The target was the REDY-like protein HapK from Pseudomonadota.

Target sequence: MARQVLLLTYTPRSDVDLDAYHSWLREVDNPFFNGRPAVHRYVNYRVTGAVLGSERFTHFDLLEIEGSGGAGAVFGDPEIARFARDWVRLWGADPDPDSPDQSVNYHVLECEAVAWPVR

Starting binder sequence: NEPLTGKQAFRLMFELDDVLKALAKDYLEERGLSKEDLTKEEYTALAHELEDWLQEVAPDFIEEMKDEVREKY

Structure prediction before any mutation:
């Protein structure tokens, strides 16, 4: 497997101004992660609708990792960890005290490519 | 020591946030304030200052937190 990817799925708090959030993604979040040595490529997506099934989240990010260190190579950097904590304060929901393993309203999934184009 | 795994890194991230929230609460209460008196941006700036302060005055505490997440997660 050549490339590790993080799939981050989430829904910002219901009181978030989405235009402000999307401007922050373009101007702050996307450049921040794409400037990190551990990040090969980072793209933010908004779910615009369900063609089949139901929407489980409104947004997701694909973060391609440079090298083989997984999510730890990214989020083990204290500067990145501070940035992620800022996201929770600014855009996310407070953690559920009864479910500490789900303390933020998003999921971070480590993925590996199973197949990709040869060219 | 060895690099943190993703689970360890995220656990450390949130455990440090709990410490910063407690420090922020004490800081604000000493001044007759609560979190609700600040904007999210003002609270974030306070948390940054407290994190920088904690790194400066208690770097061993931060390293102990890392060691704990390595053992538990």

All structures, and all judgments of whether an edit strengthened, weakened or preserved binding, were computed rather than measured.

## Round 1

K21E/D52L was predicted to be strongly unfavorable. E21, on binder helix 1, gained a salt bridge to target R89. On helix 2, leucine could not replace D52's bridge to target R82, and binder H48 lost its hydrogen bond to target D86. These losses probably outweighed the gain.

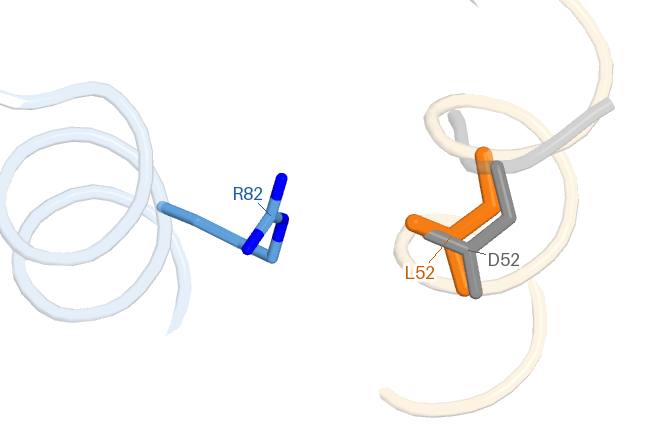
D52L beside target R82, with the old side chain gray, the new one orange and target residues blue. Dashes in these pictures mark polar contacts in a single prediction; only those that persist from model to model count as bonds in the text.

## Round 2

With A9V/L16T/D52S, the modelled hold on HapK was much looser. Binder A9 had rested against target F75, L16 had met target R85, and D52 had paired with R82. The variant could not be placed reliably, though giving up that charge pair again was a plausible cost.

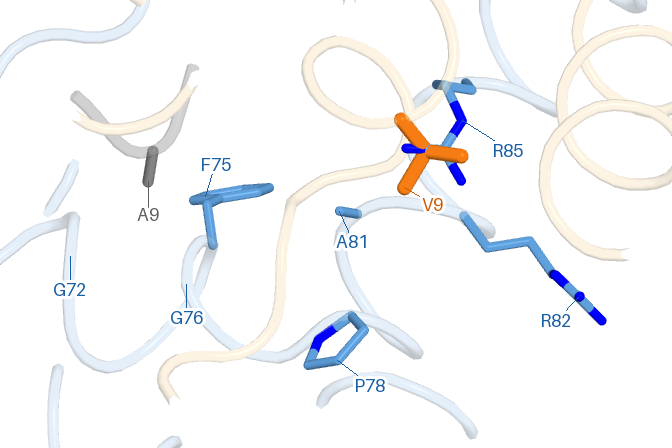
A9V overlaid on the parent pose, near target F75 and A81.

## Round 3

Predicted binding strength for F10L/K40D/E51Q fell far below that of the parent sequence. Binder F10 had covered target F75 and V108, K40 had touched target L90, and E51 had bridged target R82 and R85. No dependable complex emerged, but neutral glutamine could not have kept those bridges.

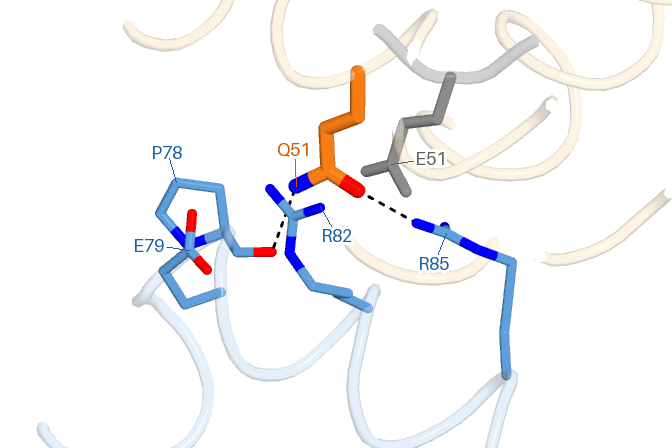
E51Q near target R82 and R85.

## Round 4

G6A/E51H came out strongly unfavorable in the calculation. Binder A6 reached target E110, and the backbone of binder L4 hydrogen-bonded to target G72. H51 touched target P78 and R82 and hydrogen-bonded to R85, apparently a poor exchange for glutamate's salt bridges.

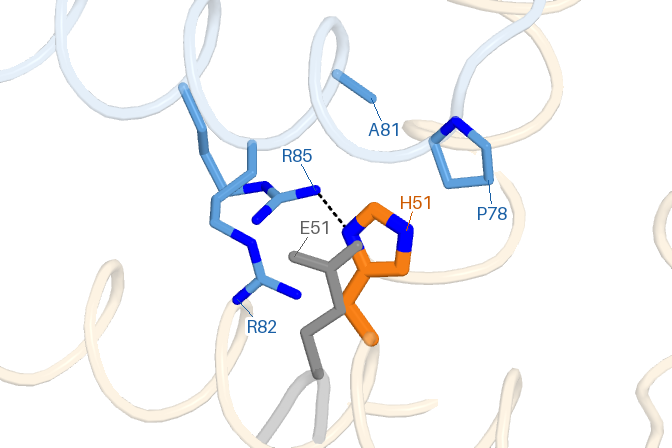
E51H among target P78, R82 and R85.

## Round 5

F14H/H48N left the predicted hold neither clearly tighter nor looser, and was not kept. Binder H14 hydrogen-bonded to target D101, where F14 had made no lasting contact. N48 preserved histidine's hydrogen bond to target D86 and added one to R89, which may explain why it was tolerated.

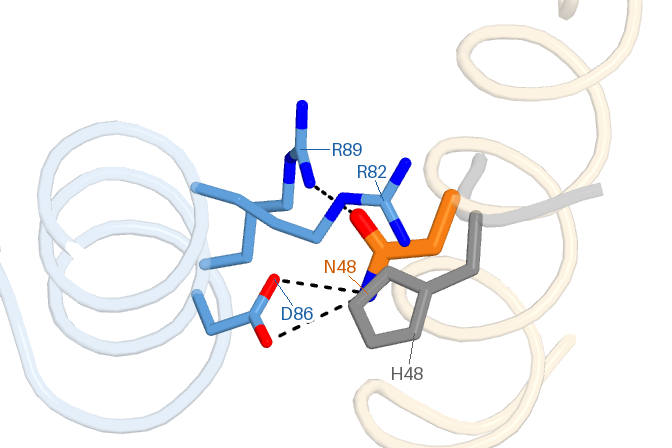
H48N with target R82, D86 and R89.

## Round 6

Binding was predicted to be stronger for T5Q/F10M/A47D, which became the parent sequence. On helix 2, A47 had only grazed target R89, whereas D47 formed salt bridges with R85 and R89, despite lying near the like-charged target D86. Binder D17 gained a bridge to R85 and K35 one to target D94, while K40 hydrogen-bonded to R89's backbone.

Binder M10 kept the contact with target F75 but not V108, and loop residue Q5 remained peripheral. An acid between two arginines seemed the likeliest benefit, although no edit was tested alone.

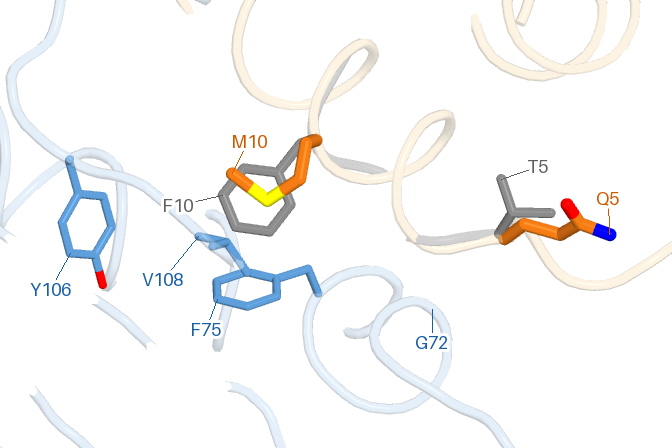
F10M and T5Q near target G72, F75 and V108.

## Round 7

R11F/T44S/D47M was computed to be highly unfavorable. Binder F11 found no stable partner, and S44 hydrogen-bonded to target D86 where T44 had bonded to R89. M47 still lay against R89 but lacked aspartate's salt bridges, probably an important loss. The new bonds from binder K35 and K40 also vanished, and D17 switched from target R85 to R89.

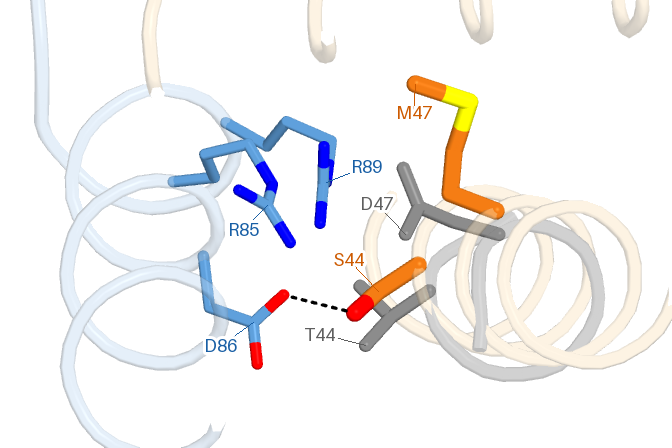
D47M and T44S beside target R85, D86 and R89.

## Round 8

Q5R/R11K tightened the predicted hold, and both edits were carried forward. On helix 1, R11 had only brushed target P100, while K11 made a salt bridge with target D101. Since arginine is also positive, lysine may simply have fitted better. Binder R5 stayed at the fringe of target G72, and K35's bridge to target D94 disappeared.

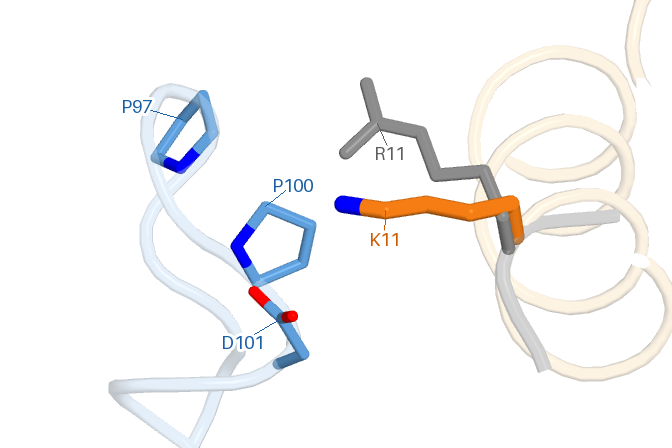
R11K near target P100 and D101.

## Round 9

Expected binding strength for L4V/D47E was far lower than for the parent sequence, and the model gave no trustworthy placement. Binder L4 had scarcely met target G72, while D47 had bridged R85 and R89. Glutamate preserved the charge, so its extra length or the loop edit may have mattered; the contacts could not say which.

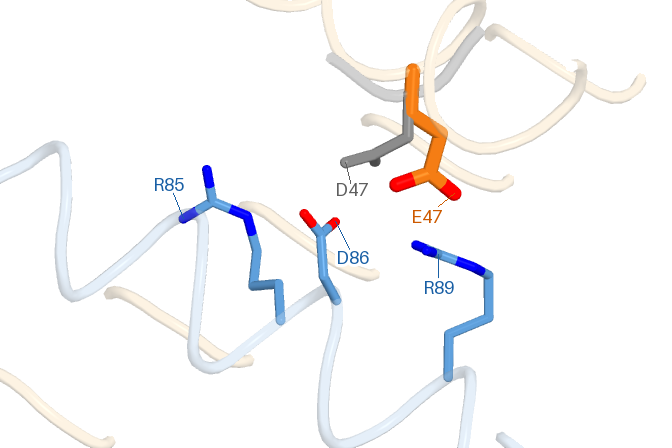
D47E with target R85, D86 and R89.

## Round 10

The prediction for R5P/D47P/E51R was strongly unfavorable, with the binding arrangement uncertain. Binder R5 had been marginal, but D47 and E51 had paired with target R82, R85 and R89. Proline probably disturbed helix 2, and arginine at binder position 51 would have faced like charges.

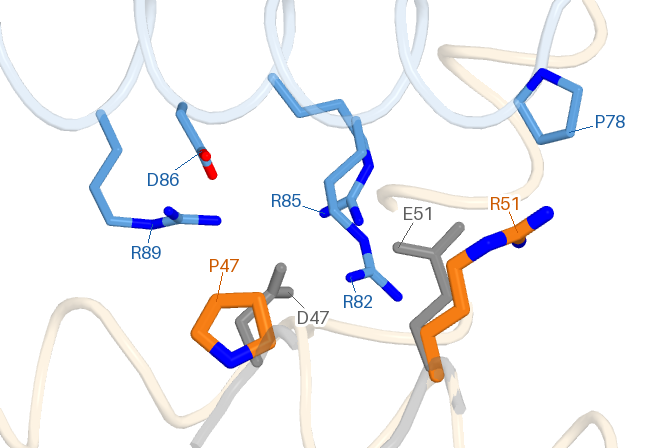
E51R and D47P superimposed on the parent pose, near target R82, R85 and R89.

## Round 11

M10V/M13D/K40Y greatly loosened the computed hold and left no credible complex. In the parent sequence, M10 touched target F75 and V108, M13 lay across A81, A84 and R85, and K40 bonded to R89's backbone. Short valine and charged aspartate plausibly covered those largely nonpolar surfaces less well than methionine.

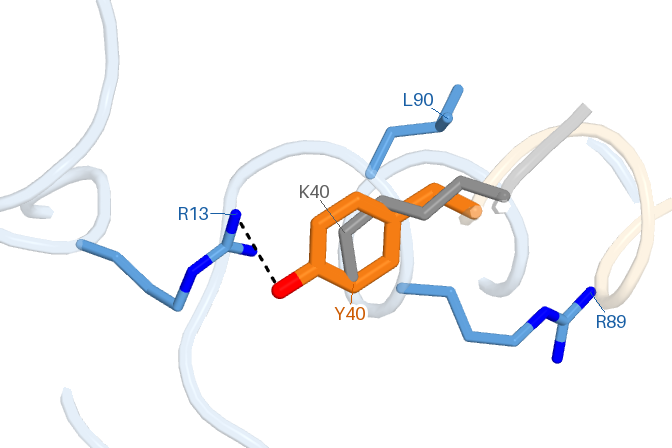
K40Y near target R13, R89 and L90.

## Round 12

Y43V/H48Q was expected to bind far more weakly than the parent sequence, and its position on HapK was unresolved. Binder Y43 had leaned against target R89, which valine might not reach. H48 had hydrogen-bonded with target R82 and D86, and glutamine may have lacked the geometry to do likewise.

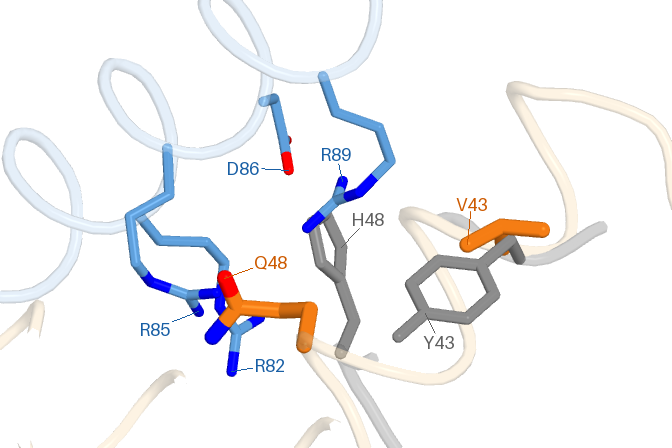
H48Q and Y43V overlaid on the parent pose, beside target R82, D86 and R89.

## Round 13

K11N/F14L/H48E was modelled as very unfavorable and could not be positioned with confidence. Asparagine removed the charge that binder K11 had offered target D101. Leucine replaced the F14 ring, which in this parent contacted target P100, D101 and V104. Binder E48 would have faced the acidic target D86, probably repelling it.

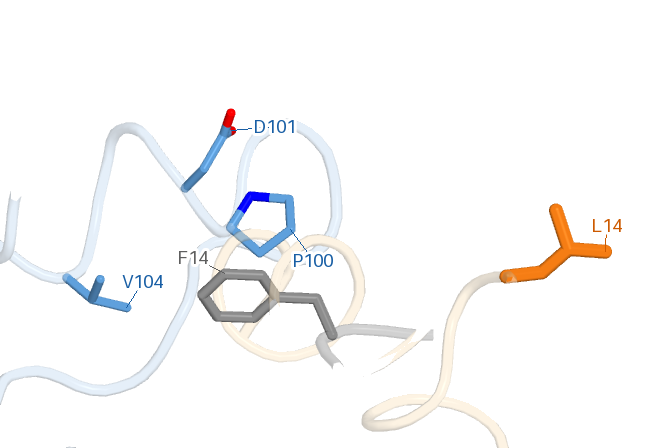
F14L superimposed on the parent pose, near target P100, D101 and V104.

## Round 14

Under D47N/H48Y, the predicted hold was much looser and the complex poorly defined. Binder N47 kept roughly aspartate's shape but lacked the charge for target R85 and R89. Tyrosine may also have been too bulky for H48's place against target R82 and D86.

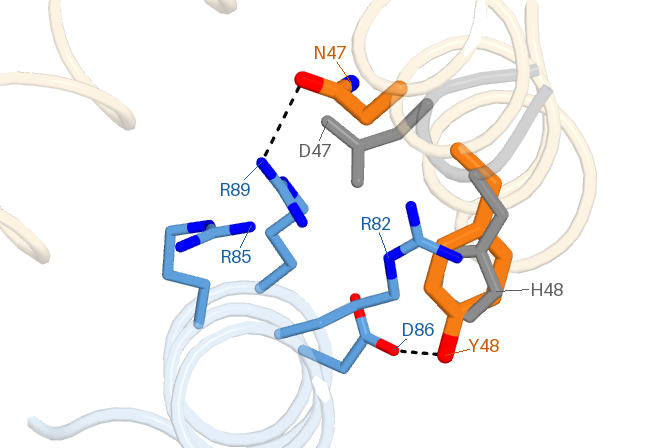
H48Y and D47N among target R82, R85, D86 and R89.

## Round 15

Computed binding strength for A9N/K40Y/E51W was far below the parent's, again without a reliable arrangement. The edits put a polar group where binder A9 had met target F75, removed the K40 amine beside target R89, and left no acid at binder position 51 for target R82 and R85. Any of these could have contributed.

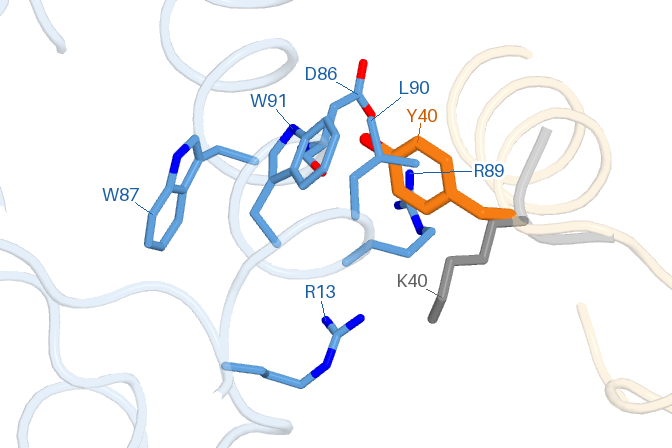
K40Y overlaid on the parent pose, near target R13, R89 and L90.

## Round 16

F14M/K21E/K40I was predicted to be markedly unfavorable. Binder M14 lost the ring's contacts with target P100, D101 and V104, and E21 found no partner. I40 touched target R89 and L90 but gave up the hydrogen bond to R89's backbone. Removing the like charge near target R13 apparently did not compensate.

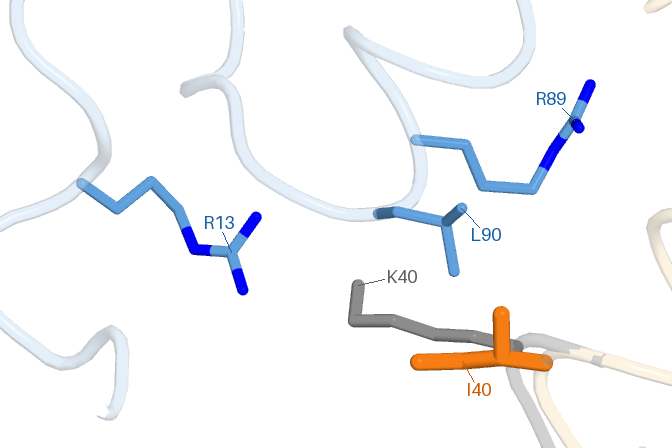
K40I beside target R13, R89 and L90.

## Round 17

A9Y/M13Y/K40R made the modelled hold much looser. Binder Y9 spread over target F75, G76, P78 and A81, while R40 kept the backbone bond to R89 and bridged to target D94. However, Y13 missed target A84, binder F14 left V104, and T44 lost its bond to R89. The larger side chains may have unseated their neighbors, though the contacts did not fully explain the drop.

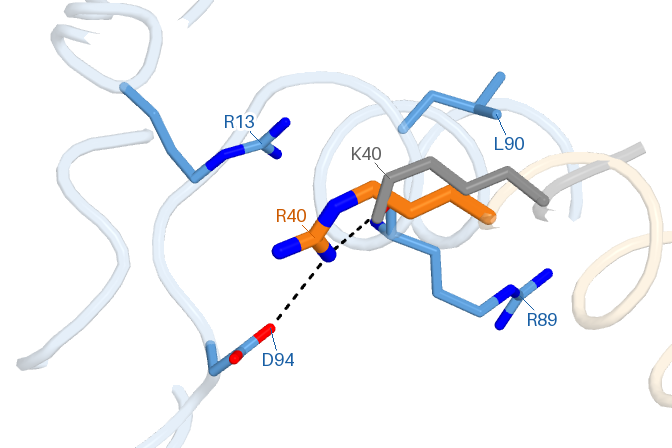
K40R with target R13, R89, L90 and D94.

## What HapK wants from a binder

The best design came from round 8 and carried T5R/F10M/R11K/A47D, with a confidently modelled interface and better predicted binding than the start.

Final binder sequence: NEPLRGKQAMKLMFELDDVLKALAKDYLEERGLSKEDLTKEEYTALDHELEDWLQEVAPDFIEEMKDEVREKY

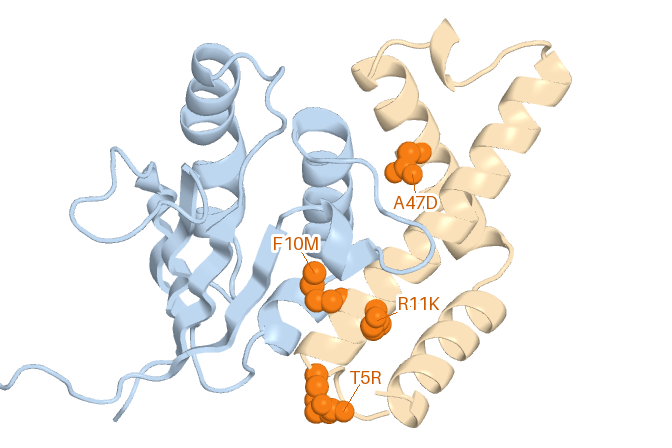
The final complex, with HapK pale blue, the binder pale orange and side chains that differ from the start as orange spheres.

The predictions favored acids facing target R82, R85 and R89: binder D17, E51, D52 and, at position 47, aspartate specifically. Binder H48 supplied a hydrogen bond to target D86, with asparagine the only replacement seen in a tolerated variant. Binder Y43, T44 and K40 completed the hold around target R89.

On helix 1, they favored small A9 and hydrophobic M10 at target F75 and V108, M13 across A81 and A84, and K11 and aromatic F14 around D101.

They disfavored neutralizing or reversing the helix 2 acids, putting proline in that helix or an acid opposite target D86, and replacing K40 or M13. Because every round combined edits, these preferences remained inferences for any single position.